# Designing a nanobody against a Thermoproteaceae DNA-binding protein

The target is a DNA-binding protein from Thermoproteaceae, possibly a single domain of it: MTLRYIAEGRLVGGRCTRCGGAFFPYSPICIHCGGEARPEEVPRSGVVLSYSVVHVSNGRFKTPYTVAIAKFGDFQLPGYVKEGPVDIGDEVVWEVGELEGDRWYYFRRLR

The starting nanobody, numbered sequentially along its chain, is: DVQLVESGGGLVQPGGSLRLSCAASESISSFNFMAWYRQGPGEQRELVAVIIDEGTEVYADSVKGRFTISRDNAKNMVYLLMSNLRPEDTAVYYCNRMAFGPWGQGTQVTVSS

Structure prediction before any mutation:
Amino acid sequence: MTLRYIAEGRLVGGRCTRCGGAFFPYSPICIHCGGEARPEEVPRSGVVLSYSVVHVSNGRFKTPYTVAIAKFGDFQLPGYVKEGPVDIGDEVVWEVGELEGDRWYYFRRLR
Amino acid sequence: DVQLVESGGGLVQPGGSLRLSCAASESISSFNFMAWYRQGPGEQRELVAVIIDEGTEVYADSVKGRFTISRDNAKNMVYLLMSNLRPEDTAVYYCNRMAFGPWGQGTQVTVSS
């Protein structure tokens, strides 16, 4: 399910019709309470909650690069930050595109 | 279809430590992200820690400095080492491939004075 949405350039989470809770990725069964959930688009912009800067890697990405946990509305998800740096509280947007040869999502700092 | 089985939970006193394990039914070496989540009583499931395929870790602020996520791709295992546990860490802990498969049953951690 989530891979299909990402292939279409979308990030889609779930919103429970019973408890109102949000979660990422979408599942028809709410991970919080087991109720029925409907798909909900993840808002485009969000805020960085936490990050790590990678200074040494196996060569997959140009170093240094950043991995962040960000909150987009009620949805929380991790991602690579394509054009860093970022700090906690910075606004980011998610994008779907080519990430080291794979179609995937990443974050970009606004500014 | 990756199946994930969490284990290692239990009852522990405040200040104690536990190591959680997550066994995957197939190779995890191609998975970019592996993560631990938790769900406390009456709460929503929240992301706790993330590890990427190169081994870099990102933590929720509430556990930073106390929890360590790790992965062993050769054994198809993900771990969460929890130290200096507090009552608010009481939850069912789940591992997941960040959206790409069914959830396991989780493992209960109870921190009680």
């Amino acid at each position: 399910m989530t891979l299909r949405y990402i292939a279409e350039g979308r990030l889609v989470g779930g919103r429970c019709t019973r408890c109102g809770g949000a979660f990422f990725p979408y599942s028809p069964i709410c991970i919080h309470c087991g109720g029925e959930a409907r798909p909900e688009e993840v808002p485009r912009s969000g805020v960085v909650l936490s990050y790590s800067v990678v200074h040494v890697s196996n060569g997959r990405f140009k170093t240094p690069y950043t991995v962040a946990i960000a909150k987009f509305g009620d949805f929380q998800l991790p991602g690579y930050v394509k054009e860093g740096p970022v700090d906690i509280g910075d606004e980011v947007v998610w994008e779907v595109g080519e990430l080291e040869g794979d179609r995937w999502y990443y974050f970009r700092r606004l500014r | 279809d990756v199946q994930l089985v969490e284990s290692g939970g239990g009852l522990v006193q405040p200040g104690g430590s536990l190591r959680l394990s997550c066994a995957a039914s197939e190779s995890i070496s191609s998975f970019n992200f592996m993560a631990w989540y938790r769900q406390g009583p009456g709460e929503q499931r929240e992301l706790v820690a993330v590890i990427i395929d190169e081994g870099t870790e990102v933590y929720a602020d509430s556990v930073k400095g106390r929890f360590t996520i790790s992965r062993d791709n050769a054994k198809n295992m993900v771990y969460l080492l929890m130290s200096n546990l507090r009552p608010e860490d009481t939850a069912v802990y789940y591992c997941n491939r960040m959206a790409f498969g069914p959830w396991g049953q989780g493992t209960q951690v109870t921190v009680s004075s």

All structures and binding effects here come from computation, not measurement.

## 1. What do methionine at 52 and phenylalanine at 99 do?

I52M/A99F comes out ahead in the prediction and becomes the incumbent. In the binder's CDR3, A99 only grazes the target, while F99 rests against its T2, F24, P25, W104 and Y105. In CDR2, M52 keeps the target's V67 and Y80 but loses Y65. Filling an aromatic patch is the likelier source of the gain, though neither mutation is tested alone.

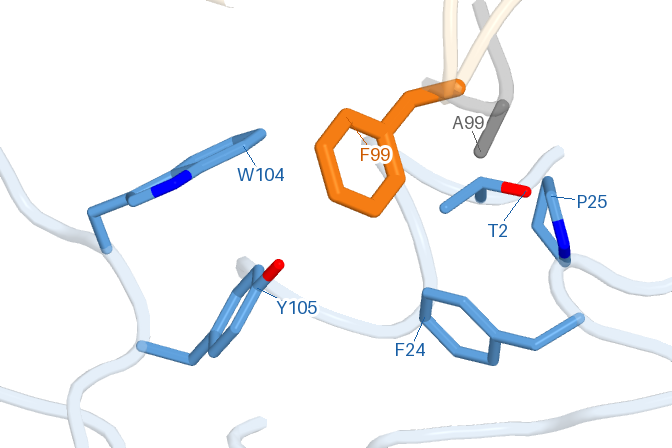
A99F beside the target's F24, P25, W104 and Y105, with the old side chain gray, the new one orange and target residues blue. Only one of the repeated predictions is pictured each time, with dashes for its possible hydrogen bonds; only those that persist from model to model count as bonds in the text.

## 2. How do proline at 58 and aspartate at 99 fare?

V58P/F99D leaves predicted binding about level, so the incumbent stays. D99 retains only the target's W104. However, P58 in CDR2 adds the target's S52 and A68 to valine's contacts, and the binder's N32 picks up R60 and W104 on the target. These gains may offset the missing ring.

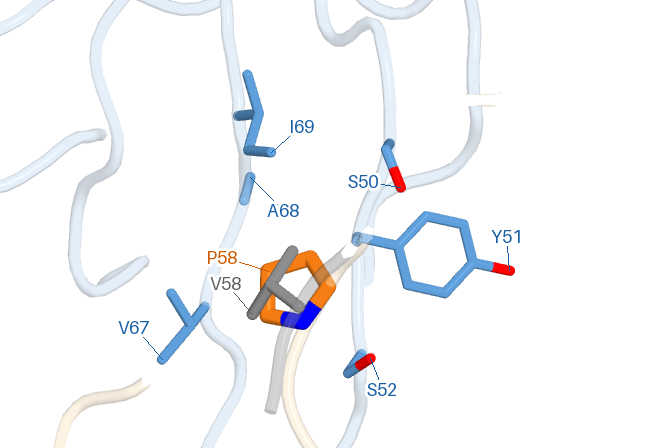
V58P with the target's Y51, S52, V67, A68 and I69.

## 3. What about isoleucine at 56 and methionine at 100?

T56I/F100M is predicted to weaken binding. Isoleucine stays close to the target's V54 and V67 but lacks the hydroxyl for threonine's hydrogen bond to Y65. In CDR3, F100 touches the target's L3, whereas M100 finds no stable partner. Either loss could matter.

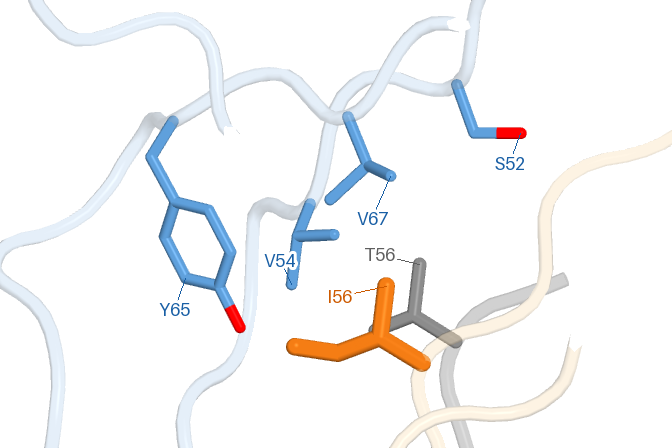
T56I near the target's V54, Y65 and V67.

## 4. Does isoleucine at 56 suit glutamine at 99?

The prediction puts T56I/F99Q behind the incumbent. I56 loses the target's Y65 and V67, keeping just V54. Q99 reaches only the target's W104, probably because a polar amide covers this largely nonpolar patch less well than a ring.

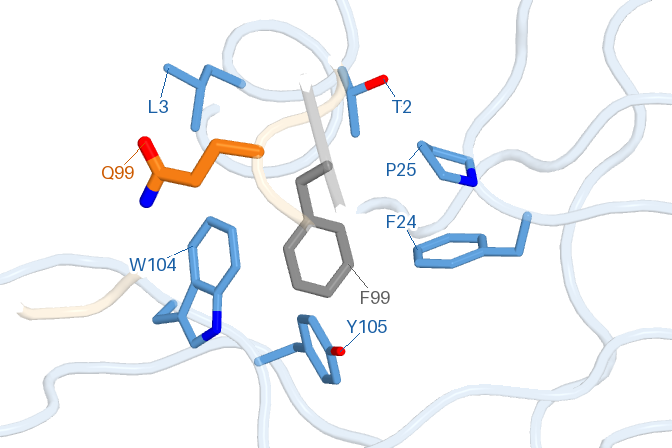
F99Q facing the target's F24, P25, W104 and Y105.

## 5. What happens with tryptophan at 33 and lysine at 59?

F33W/Y59K is predicted to strengthen binding greatly, and it takes over as incumbent. In CDR1, F33 touches only the target's P78, while the larger W33 also spans Y80 and Y105. The binder's D53 gains a hydrogen bond to that same Y80. Position 59 bonds to the target's S50 through its backbone either way, so tryptophan looks like the main contributor.

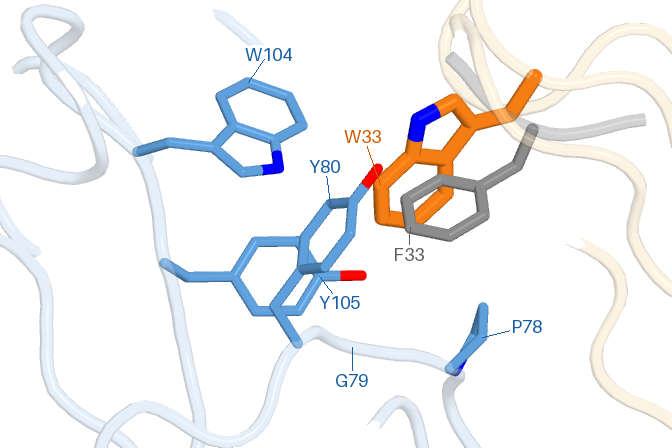
F33W among the target's P78, Y80 and Y105.

## 6. How does the interface take proline at 53 and leucine at 99?

D53P/F99L comes out behind in the prediction. The binder's D53 forms a salt bridge with the target's R60 and a hydrogen bond with Y80; uncharged proline keeps neither. L99 picks up the target's T2 but gives up P25 and Y105, so both mutations remove plausible support.

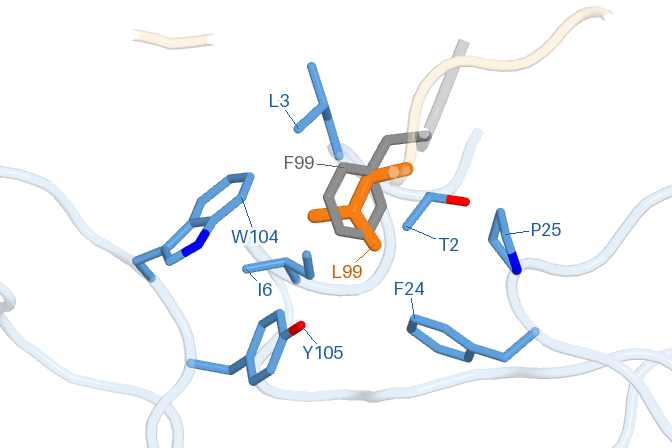
F99L with the target's T2, F24, P25, W104 and Y105.

## 7. What do leucine at 50 and tyrosine at 53 change?

With V50L/D53Y, predicted binding weakens sharply. Y53 leans on the target's N58, abandoning aspartate's bonds to R60 and Y80. In CDR2, L50 adds the target's I69 to P78, but the binder's L47 loses P78. Lost charge pairing and local crowding could both contribute.

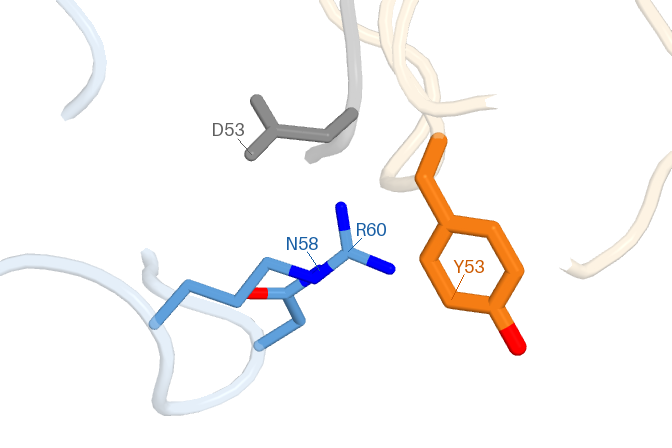
D53Y near the target's N58 and R60, with the old binder laid onto the new pose.

## 8. Where do tyrosine at 59 and leucine at 99 land?

K59Y/F99L lands behind the incumbent in the prediction. Restoring tyrosine preserves the backbone bond to the target's S50. L99 holds the target's P25 and W104 but loses F24 and Y105, making its reduced coverage the more visible explanation.

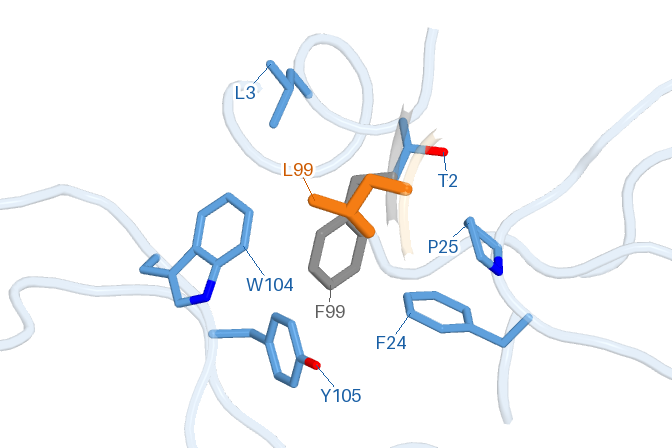
F99L against the target's F24, P25, W104 and Y105.

## 9. How does lysine at 58 go with leucine at 99?

V58K/F99L falls far behind in the prediction. No reliable bound arrangement emerges, so the new contacts cannot be read. V58 normally lies on the target's V67, A68 and I69, a nonpolar surface that probably resists a charged lysine. Leucine at 99 has appeared in milder setbacks, which points suspicion at K58.

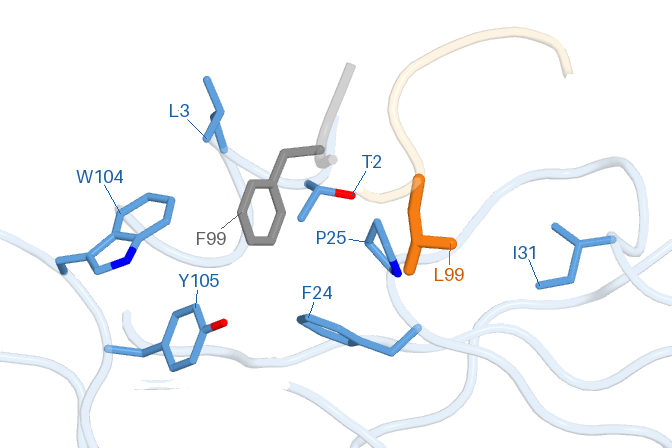
F99L near the target's F24, P25, W104 and Y105, with the variant laid onto the earlier design's pose.

## 10. What follows from tryptophan at 50 and asparagine at 54?

V50W/E54N is predicted to weaken binding substantially. W50 extends from the target's P78 to V67 and G79, while the binder's M52 loses G79 and its D53 loses the hydrogen bond to Y80. The bulky ring may be displacing its neighbors. Position 54 makes only glancing contact with either side chain.

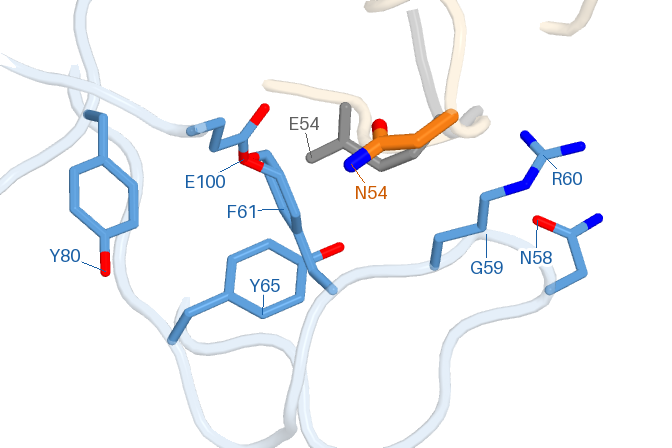
E54N beside the target's N58, F61 and Y80.

## 11. What about glycine at 54 and arginine at 100?

The prediction puts E54G/F100R ahead, making it the new incumbent. Where E54 merely brushes the target, G54 forms a backbone hydrogen bond to its N58, and the binder's D53 settles against Y80. Glycine's flexibility may let CDR2 fit more closely. R100 touches the target's L3 as phenylalanine did, and its share of the gain is unknown.

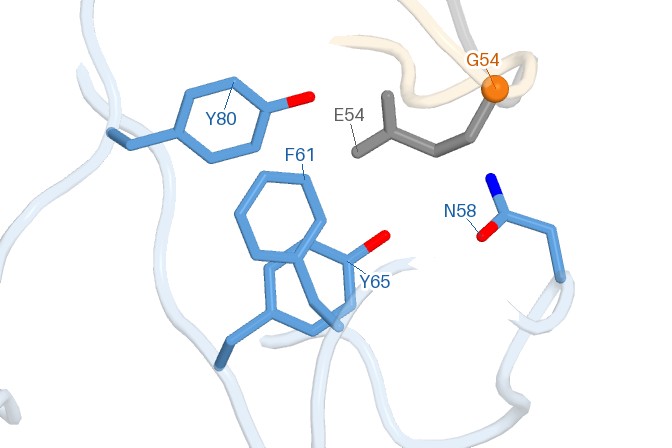
E54G with the target's N58, F61, Y65 and Y80.

## 12. How do asparagine at 54 and methionine at 99 compare?

G54N/F99M comes out far behind in the prediction. N54 bonds to the target's Y65 instead of N58, and the binder's D53 loses its salt bridge to R60. M99 gains the target's T2 but loses L3, I6 and P25. The cost may be spread over both loops.

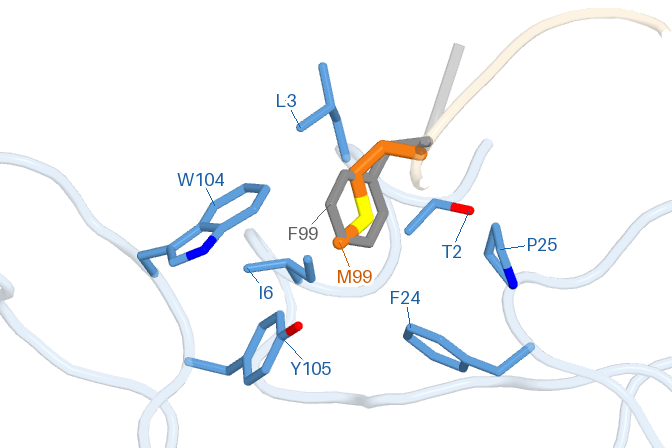
F99M among the target's T2, L3, I6, F24, P25, W104 and Y105.

## 13. What if the glycines at 54 and 55 are both replaced?

G54E/G55A makes little difference to predicted binding, and the incumbent stands. E54 drops the bond to the target's N58, and the binder's D53 loses R60 and Y80. Meanwhile A55 meets the target's S57, and the binder's F31 and T56 take up R60 and Y80, respectively. The new contacts may compensate.

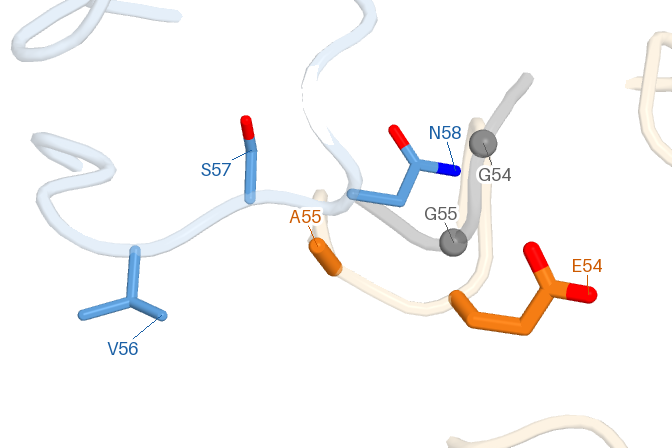
G54E/G55A alongside the target's V56, S57 and N58.

## 14. What does isoleucine do at 57 and 59?

E57I/K59I roughly ties in the prediction and is not kept. Position 57 skims the target's S52 and V67 before and after, and I59 retains the backbone bond to S50. Neither side chain appears to do much at the interface.

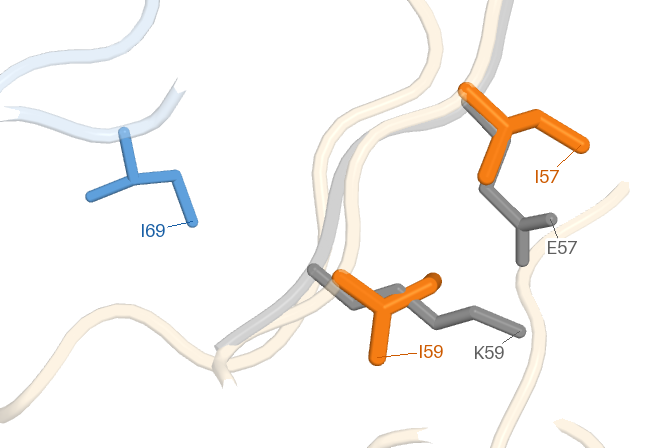
E57I/K59I shown with the target's I69.

## 15. How do isoleucine at 54 and threonine at 59 perform?

Predicted binding weakens with G54I/K59T. I54 exchanges the bond to the target's N58 for contact with R60 and F61, and the binder's W33 slips off Y80 and Y105. T59 still bonds to the target's S50, so a branched side chain disturbing the fit at 54 is the likelier cause.

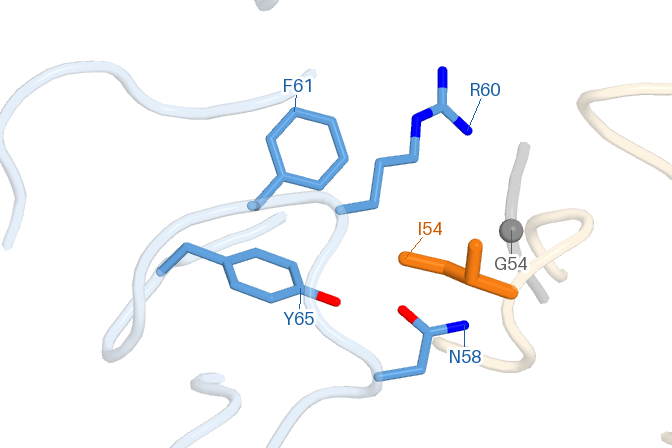
G54I next to the target's N58, R60 and F61.

## 16. What comes of serine at 56 and leucine at 57?

T56S/E57L is about even in the prediction, leaving the incumbent in place. Serine loses threonine's nonpolar contact with the target's Y65 and V67 but keeps the hydrogen bond to Y65. L57 adds a backbone bond to the target's S52. Set beside the T56I variants, this suggests the hydroxyl matters more than bulk.

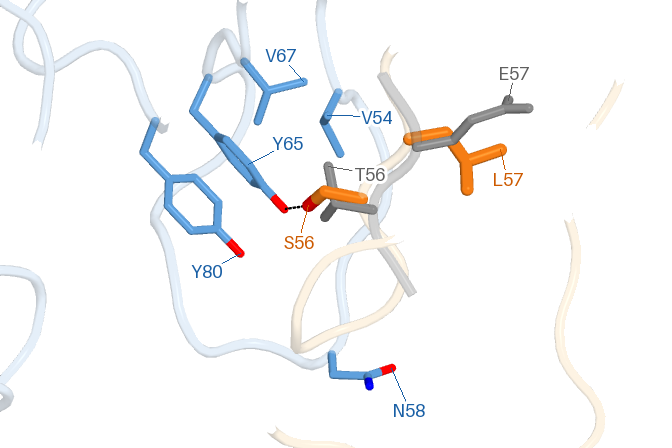
T56S/E57L near the target's V54, Y65 and V67.

## 17. What happens with isoleucine at 50 and alanine at 52?

V50I/M52A is predicted to weaken binding greatly. I50 adds the target's I69, but A52 is too short to replace methionine against V67, G79 and Y80. The nanobody shifts, and its W33 loses the target's P78 and Y105. M52 may brace this region, although every variant enlarging V50 also fares badly.

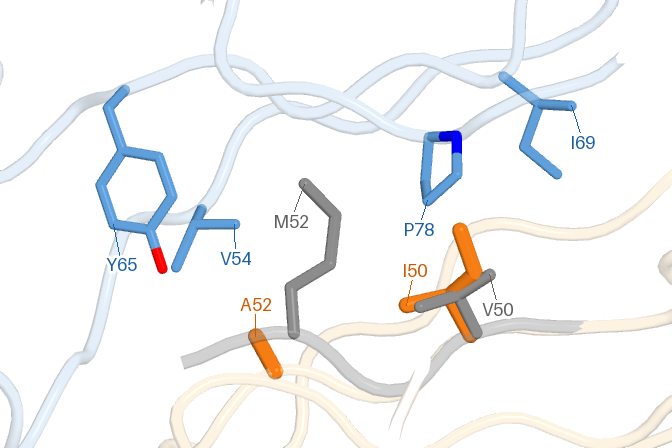
V50I/M52A with the target's V54, Y65, I69 and P78, the old binder laid onto the new pose.

## 18. How does isoleucine at 56 pair with alanine at 99?

T56I/F99A trails far behind in the prediction. A99 has no lasting contact where phenylalanine covered the target's L3, I6, F24, P25, W104 and Y105. I56 again forfeits the hydrogen bond to the target's Y65. Emptying the aromatic patch probably accounts for much of the drop.

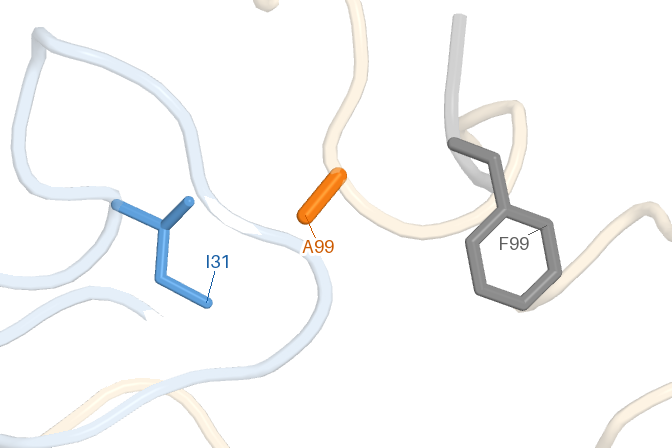
F99A shown with the target's I31, the old binder laid onto the new pose.

## What does this target want from a binder?

The best design is variant 11, carrying F33W/I52M/E54G/Y59K/A99F/F100R. It comes out far ahead of the start in the prediction, with a confidently modelled interface.

Its sequence is: DVQLVESGGGLVQPGGSLRLSCAASESISSFNWMAWYRQGPGEQRELVAVIMDGGTEVKADSVKGRFTISRDNAKNMVYLLMSNLRPEDTAVYYCNRMFRGPWGQGTQVTVSS

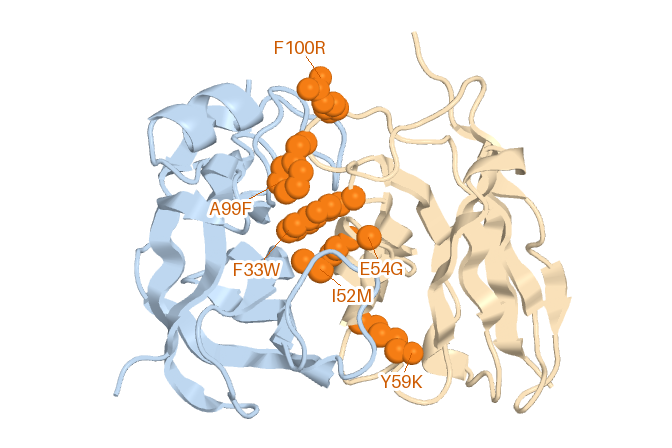
The final complex, with the target pale blue, the binder pale orange and side chains that differ from the start as orange spheres.

Because mutations come in pairs, individual roles remain inferences. The predictions favor large aromatics at binder positions 33 and 99: tryptophan across the target's P78, Y80, W104 and Y105, and phenylalanine in the adjoining patch around F24 and P25. The binder's framework residues Q39, Q44, R45 and W103, never varied, hold the target's I31 and H32.

In CDR2, they favor a compact valine at 50, a long nonpolar side chain at 52 and a small nonpolar one at 58. Aspartate at 53 pairs with the target's R60 and Y80, glycine at 54 bonds to its N58, and a hydroxyl at 56 reaches its Y65. Binder positions 57 and 59 seem more forgiving.

The predictions generally argue against enlarging 50, shortening 52, replacing the aspartate at 53, putting asparagine or isoleucine at 54, removing the hydroxyl at 56 or placing lysine at 58. Giving up the ring at 99 breaks even only once, alongside proline at 58.